Editing an antibody against the flagellar protein FlbD

The target is FlbD, a bacterial flagellar protein. The site combines strands and loops, with hydrophobic side chains lying among charged ones.

Target sequence: MIKVTDFSNNEKYLNPDLIEKMELIPDTLLTLTSGRNIIVREGPSVIIERIVDFRKKCNEKISNPLSIPVEKRQEKEIIEKQ

Starting antibody Fv: VH: QVQLQQSGPELVKPGASVKISCKASGYSSLLYIINWVKQRPGQGLEWIGRIIMISGSTNYSEKFKGKATLTADKSSSTAYMHLSSLTSVDSAVYFCARRSLDDDSPNDNPYWGQGTSVTVSS VL: DILLTQSPAILSVSPGERVSLSCRASQSVSEALHWYQQRTNGSPRPLIKYADELESGIPSRFSGSGSGTDFTLNINSVESEDIADYFCQQKYGDLSTFGAGTKLELK

Here is the predicted structure of the unmutated complex.
């Protein structure tokens, strides 16, 4: 789930797999796979960044949790790989 | 009450053009779509196209590409449809209809204008 | 273009009958199927949005169902004021189309 902010400034959480396209007008119009449209305050680049961050977190949870202390020491190396 | 006001009836000759207006009265938001719909006497509804008011972005039915041009004046909250090269098959009532661009927006039922009659007579 | 086929073209009914009007899409439109009522010389009146969501102020005797390609508008007890033409519209993606309509008339 990714956080988005509607035009009334209410926070919502959206399944990014349901986003079919994004348009800038000048706020972001999300077209969902149901055919519904929603307007969000975040720009498309912010939405994309949140999707990327969500998927990175999913990959970290797949990795072996027993190596977690190493993650903090190697954070600089992980950033460079990305 | 009246939320979409369309321009009055048009009686024109073949080959002429016409520009129909659709003024949204009231509130400051431009976050809505204006759809344009054609209805010939005794017949069904035909979708012409739509315009997103805030951006001016348009989409058209293939049948009406080259026939209809949709524009918007954001300062007056008025949408326009220009119909070119009129012939008898263009004689119809033309509706504009407003729908919220945001489906999560509360309270906006779609609203339809009263219709504009265009008669092309030779 | 997505073709919408409405059936029947004309339906004759008596007050109090239950009726079902069909709208079939040539390809999936997901939930993006809407219903309108149009009385003689009137503007279309929105009835149902997104297949089954009743518009504000529409009597509860109206209901909608369906998804994908097959959609139904139901009137569970027809009243004389329900005599009108009924149209379906799809709004999937950037383009829209209407069905040809069903004329509901008194026997």
């Amino acid at each position: 789930m990714i956080k988005v902010t509607d035009f009334s400034n209410n926070e919502k959480y959206l399944n990014p797999d349901l986003i079919e396209k994004m348009e800038l007008i000048p706020d972001t119009l999300l077209t969902l796979t149901s055919g519904r449209n929603i307007i969000v305050r975040e720009g498309p680049s912010v939405i994309i960044e949140r999707i990327v961050d969500f998927r990175k977190k999913c990959n970290e949870k797949i990795s072996n949790p027993l190596s977690i202390p190493v993650e903090k020491r190697q954070e600089k190396e992980i950033i460079e790989k990305q | 009450q009246v939320q979409l006001q369309q321009s009055g009836p048009e009686l024109v000759k073949p080959g002429a053009s016409v520009k129909i207006s659709c003024k949204a009265s009231g509130y400051s938001s431009l976050l809505y779509i204006i759809n344009w719909v054609k209805q010939r006497p005794g017949q069904g509804l035909e979708w012409i196209g739509r315009i997103i008011m805030i951006s001016g972005s348009t989409n058209y039915s293939e049948k009406f590409k080259g026939k209809a041009t949709l524009t918007a004046d954001k300062s007056s909250s008025t949408a326009y449809m220009h119909l070119s090269s009129l012939t008898s098959v263009d004689s119809a009532v033309y509706f504009c209809a407003r729908r919220s661009l945001d489906d999560d927006s509360p309270n906006d039922n779609p609203y339809w204008g009263q219709g504009t009659s265009v008669t092309v007579s030779s | 273009d997505i073709l919408l086929t409405q059936s029947p073209a004309i339906l004759s009914v008596s007050p109090g009958e239950r009726v079902s009007l069909s709208c079939r899409a040539s390809q999936s439109v997901s939930e993006a199927l809407h219903w309108y009522q149009q009385r003689t010389n009137g503007s279309p009146r929105p009835l149902i949005k997104y297949a089954d969501e009743l518009e504000s102020g529409i009597p509860s005797r109206f209901s909608g169902s369906g998804s994908g390609t097959d959609f139904t508008l139901n009137i569970n007890s027809v009243e004389s004021e329900d005599i009108a033409d009924y149209f379906c519209q799809q709004k999937y993606g950037d383009l829209s189309t209407f069905g040809a309509g069903t004329k509901l008339e008194l026997k």

Every structure and outcome here reflects how a computer model sees the interface, and none comes from an experiment. Numbering runs sequentially along each chain, not by an antibody scheme.

At the start, the heavy chain covers target F7, I25, P26, L29 and the strand from R36 to I39, and pairs with K12. The light chain meets target K21 and S34 through R36. Each variant is compared with the template, the best design so far.

What does light-chain Y50->V do? It is predicted to be very damaging. The CDR-L2 tyrosine lies against target G35 and R36, and with valine the antibody has no reliable placement. A short, branched side chain probably cannot replace the ring's broad surface.

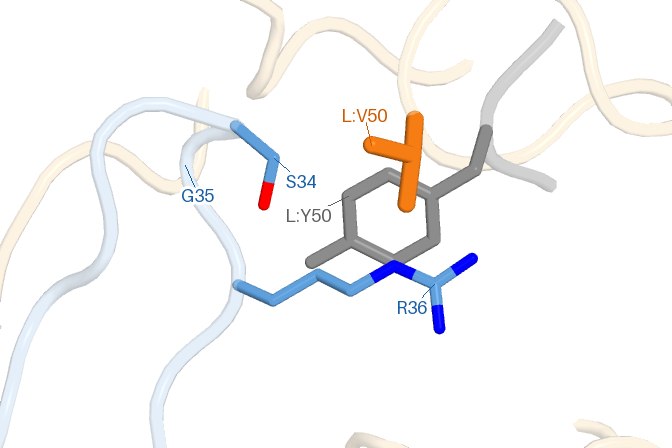
Light-chain Y50->V near target S34, G35 and R36, with the old side chain gray, the new one orange and target residues blue. Each close-up shows one of several predicted models, with close polar atoms joined by dashes; the discussion ignores those that don't recur across predictions.

How does heavy-chain I54->T fare? It is predicted to be tolerated, with no real change. This CDR-H2 position trades contact with target I25 and P26 for a hydrogen bond to the I25 backbone, apparently an even exchange. The template keeps isoleucine.

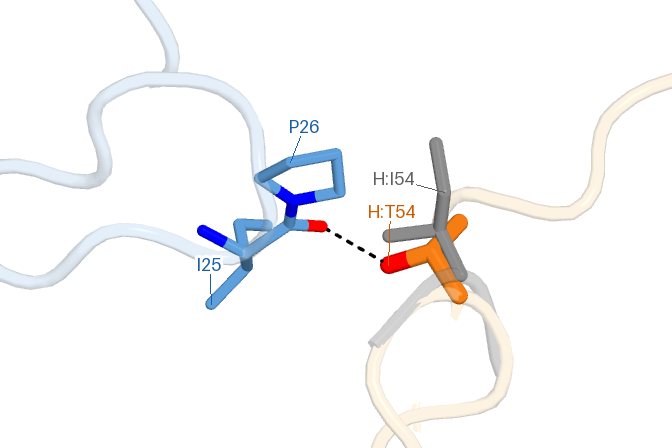
Heavy-chain I54->T beside target I25 and P26.

What about light-chain Y50->N? Computed binding goes down. The tyrosine's contacts with target G35 and R36 again give way to an uncertain docking. With both a polar and a hydrophobic substitute falling short, the ring's size or shape seems to matter.

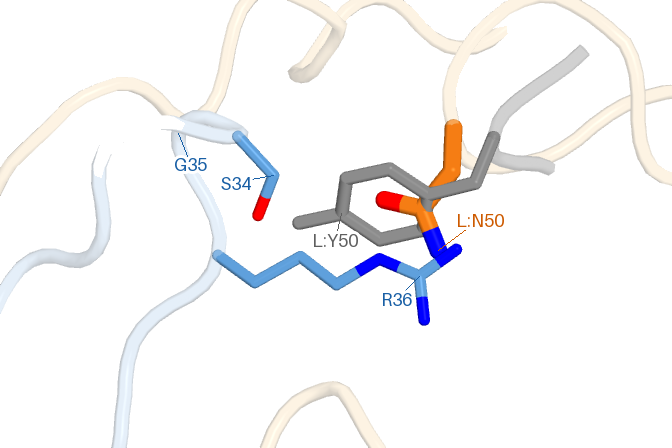
Light-chain Y50->N near target S34, G35 and R36.

What happens when heavy-chain S29->N and I54->R come with light-chain K91->T? The set is predicted to be advantageous and becomes the template. Heavy-chain R54 keeps isoleucine's contact with target P26, gives up I25 and adds a salt bridge to D27. Heavy-chain position 29 has no consistent contact before or after, and light-chain position 91 loses a faint brush with target G35. The salt bridge is a plausible cause, but no edit is tested alone.

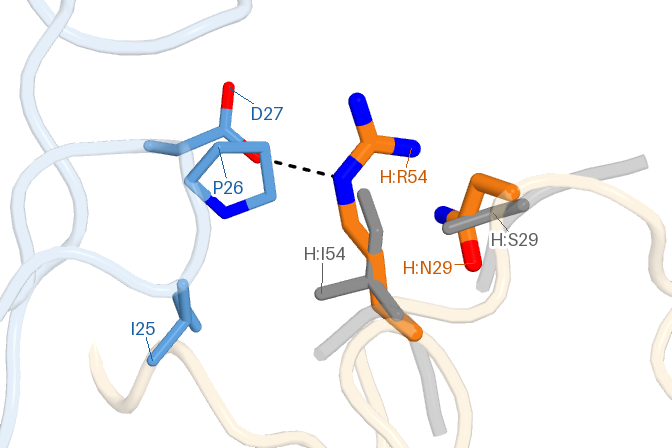
Heavy-chain I54->R and S29->N, with target I25, P26 and D27.

Where does heavy-chain D102->F lead? It is expected to hurt. This CDR-H3 residue shifts from target I39 to F7, while heavy-chain D103 loses its contact with target R36 and its hydrogen bonds to the N37 backbone. Heavy-chain R99 gains a bond to target N37, but the rigid ring may be pushing the loop out of place.

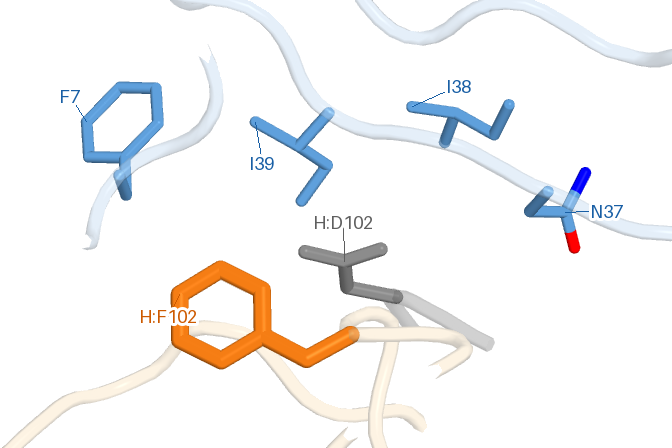
Heavy-chain D102->F among target F7, N37, I38 and I39.

What comes of heavy-chain S55->N? Computed binding goes up, and the edit joins the template. Both side chains touch target I25, but heavy-chain D102 now hydrogen bonds to the target I39 backbone. The benefit may therefore be indirect, through a small adjustment in fit.

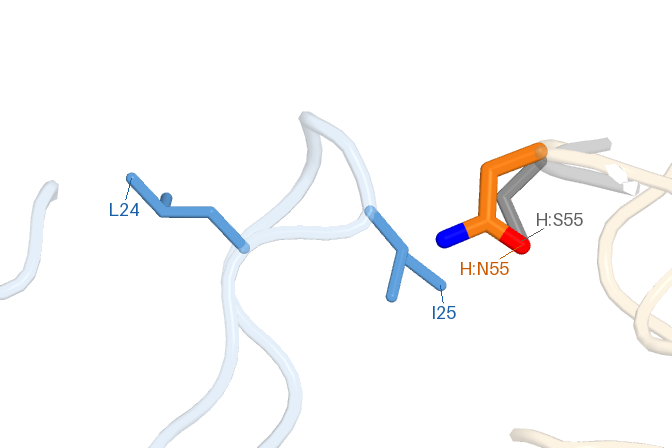
Heavy-chain S55->N beside target L24 and I25.

And heavy-chain D102->M? This edit is expected to help and is carried forward. Methionine gives up aspartate's hydrogen bond to the target I39 backbone but touches both I39 and F7. Heavy-chain L31 gains contact with target D27, and heavy-chain L101 with target N37, although light-chain E31 loses a backbone bond to target S34. A flexible hydrophobic chain seems to fit where phenylalanine does not, leaving the bonds from heavy-chain D103 intact.

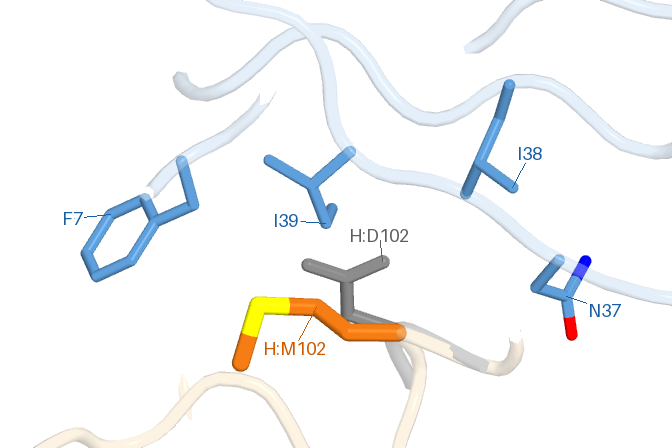
Heavy-chain D102->M among target F7, N37, I38 and I39.

How do light-chain A32->G, Y50->R and Y92->E work together? Computed binding drops sharply, and the model cannot settle on a complex. In the template, light-chain A32 grazes target S34 and G35, Y50 rests on target R36, and Y92 hydrogen bonds to target E20. The edits could put like charges beside both R36 and E20, though the blame cannot be divided.

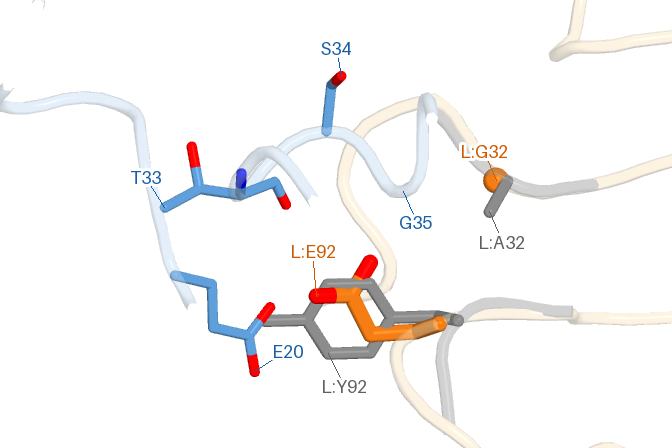
Light-chain Y92->E and A32->G, with target E20, T33, S34 and G35.

What is the effect of light-chain D94->Y? It is predicted to be highly damaging. The CDR-L3 aspartate forms a salt bridge with target K21, whereas tyrosine finds no lasting partner. Heavy-chain contacts with target F7, P26 and D27 also slip, suggesting that this charge pair steadies the whole antibody.

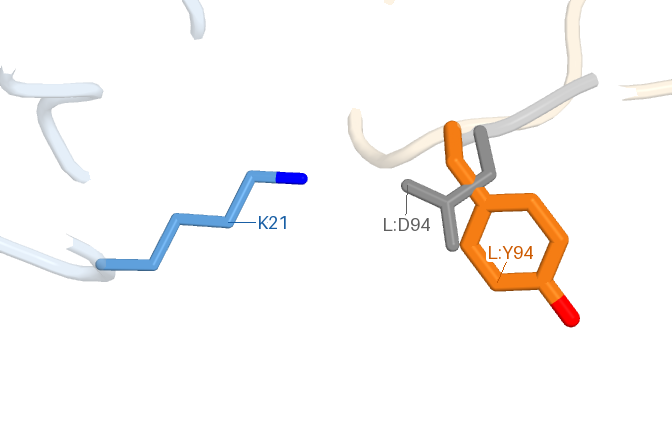
Light-chain D94->Y beside target K21.

What does heavy-chain I33->T change? Computed binding stays about level, and the edit is not kept. Neither side chain at this CDR-H1 position contacts the target consistently, which probably explains the indifference.

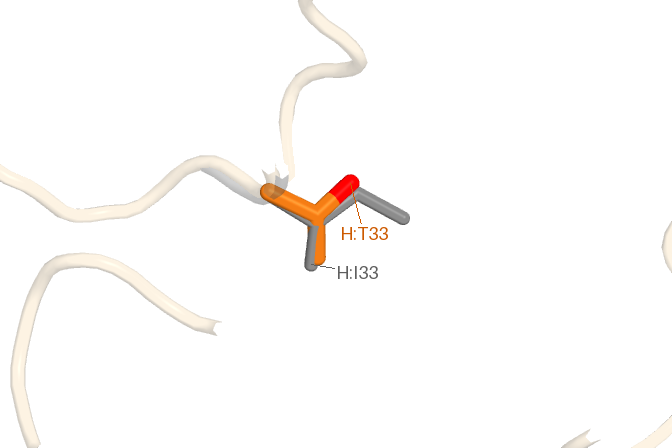
Heavy-chain I33->T, with no target residue close enough to draw.

How does heavy-chain N55->Y turn out? It is expected to hurt badly. Asparagine touches only target I25, while tyrosine also reaches P26, D27 and I39 and hydrogen bonds to D27. However, heavy-chain R54 loses its contact with target I25 and P26, which it makes in the template, and heavy-chain L31 loses target D27. The ring appears to crowd out its neighbors, so a wider reach need not mean a better fit.

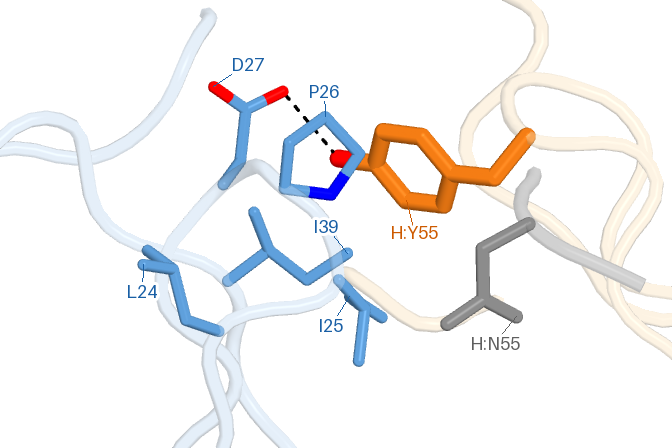
Heavy-chain N55->Y with target L24, I25, P26, D27 and I39.

What if heavy-chain R54->G and N55->Q accompany light-chain E31->L? Computed binding falls steeply, and no dependable arrangement emerges. The edits remove the salt bridges from heavy-chain R54 to target D27 and from light-chain E31 to target R36, and alter the contact with target I25. Those lost charge pairs are likely contributors, but their effects are not separated.

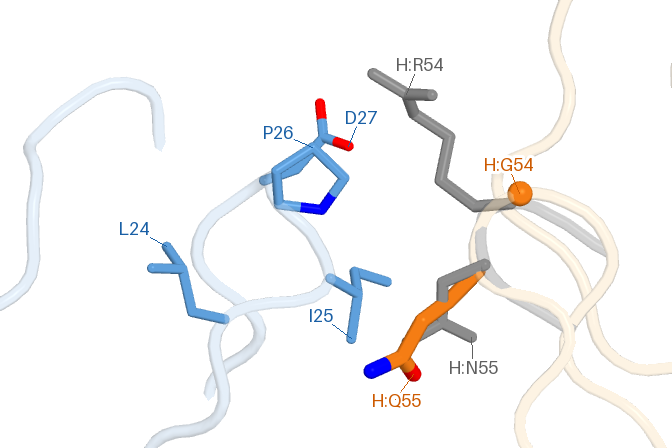
Heavy-chain N55->Q and R54->G, laid onto the earlier design's pose, with target L24, I25, P26 and D27.

What follows from heavy-chain D104->A? The edit is predicted to be severely damaging. Aspartate pairs with target K12 and lies against I38, while alanine holds neither, and heavy-chain M102 and D103 lose contacts too. The salt bridge seems to outweigh any repulsion from nearby target D6.

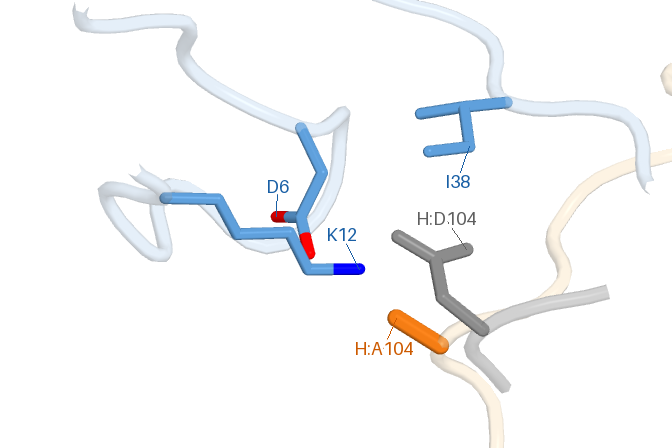
Heavy-chain D104->A near target D6, K12 and I38.

How about heavy-chain L31->P? Computed binding goes down. Leucine spans target F7, D27 and I39, but proline keeps only I39, and heavy-chain R54 slips off target I25 and P26 despite new contacts elsewhere. Proline's shorter reach and constrained backbone may both contribute.

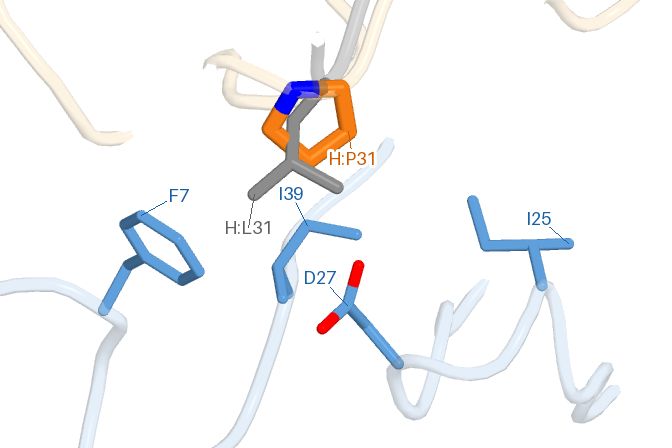
Heavy-chain L31->P with target F7, I25, D27 and I39.

What does heavy-chain L101->V bring? It is expected to hurt greatly. Leucine nestles against target L29 and N37, and with valine the binding mode becomes uncertain. Both are hydrophobic, so leucine's length and shape are probably what count.

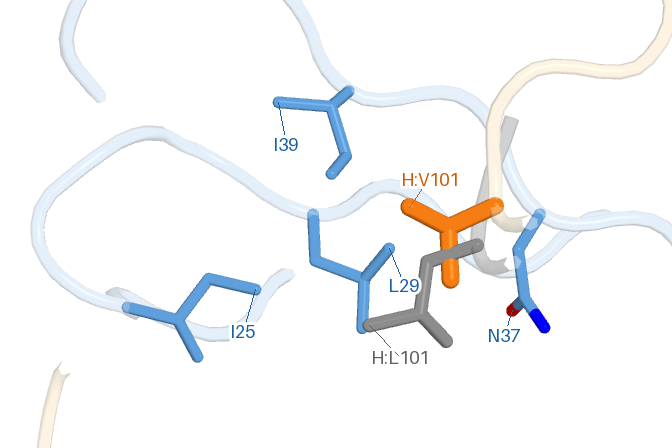
Heavy-chain L101->V among target I25, L29, N37 and I39.

What results from heavy-chain N29->H, R99->K and M102->D? The combination is predicted to be damaging. Heavy-chain N29 touches target F7 in the template, and histidine does not. Aspartate keeps target I39 but also lets go of F7, and position 99 has no stable contact either way. Uncovering F7 is a reasonable explanation, consistent with methionine's earlier advantage, though the edits are confounded.

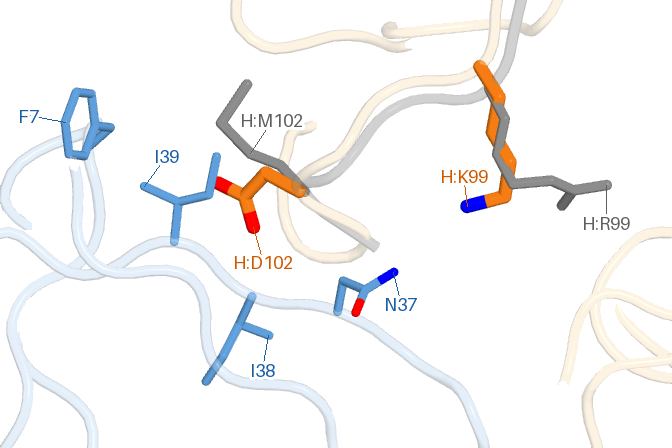
Heavy-chain M102->D and R99->K, with target F7, N37, I38 and I39.

The best design overall carries heavy-chain S29->N, I54->R, S55->N and D102->M with light-chain K91->T. Its computed binding is far above the start's, and its interface is modelled with confidence.

Final design: VH: QVQLQQSGPELVKPGASVKISCKASGYSNLLYIINWVKQRPGQGLEWIGRIIMRNGSTNYSEKFKGKATLTADKSSSTAYMHLSSLTSVDSAVYFCARRSLMDDSPNDNPYWGQGTSVTVSS VL: DILLTQSPAILSVSPGERVSLSCRASQSVSEALHWYQQRTNGSPRPLIKYADELESGIPSRFSGSGSGTDFTLNINSVESEDIADYFCQQTYGDLSTFGAGTKLELK

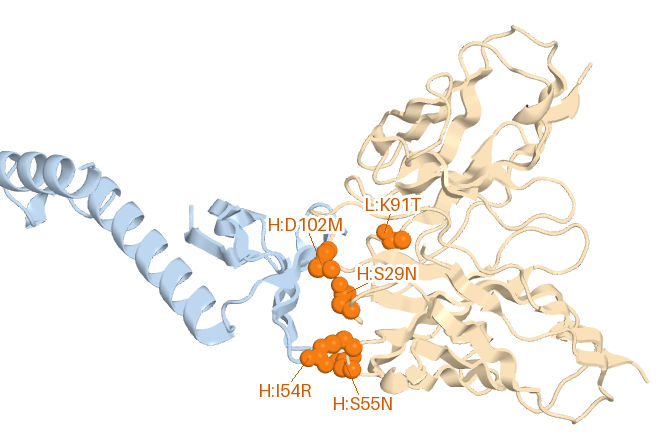
The final complex, with the target pale blue, the antibody pale orange and side chains that differ from the start as orange spheres.

For this target, the predictions favor well-fitted hydrophobic side chains on the heavy chain: L31 and flexible M102 over target F7 and I39, and L101 against target L29. Heavy-chain D103 bonds to the target N37 backbone, a modest asparagine suits heavy-chain position 55 beside target I25, and light-chain position 50 prefers its tyrosine against target R36.

They also favor matched charges, most clearly heavy-chain D104 with target K12 and light-chain D94 with target K21. Heavy-chain R54 with target D27, and light-chain E31 and E53 with target R36, fit the pattern but are not tested alone. The edits to avoid are those that break these pairs, shorten heavy-chain L31 or L101, replace light-chain Y50, or put bulky rings at heavy-chain positions 55 and 102.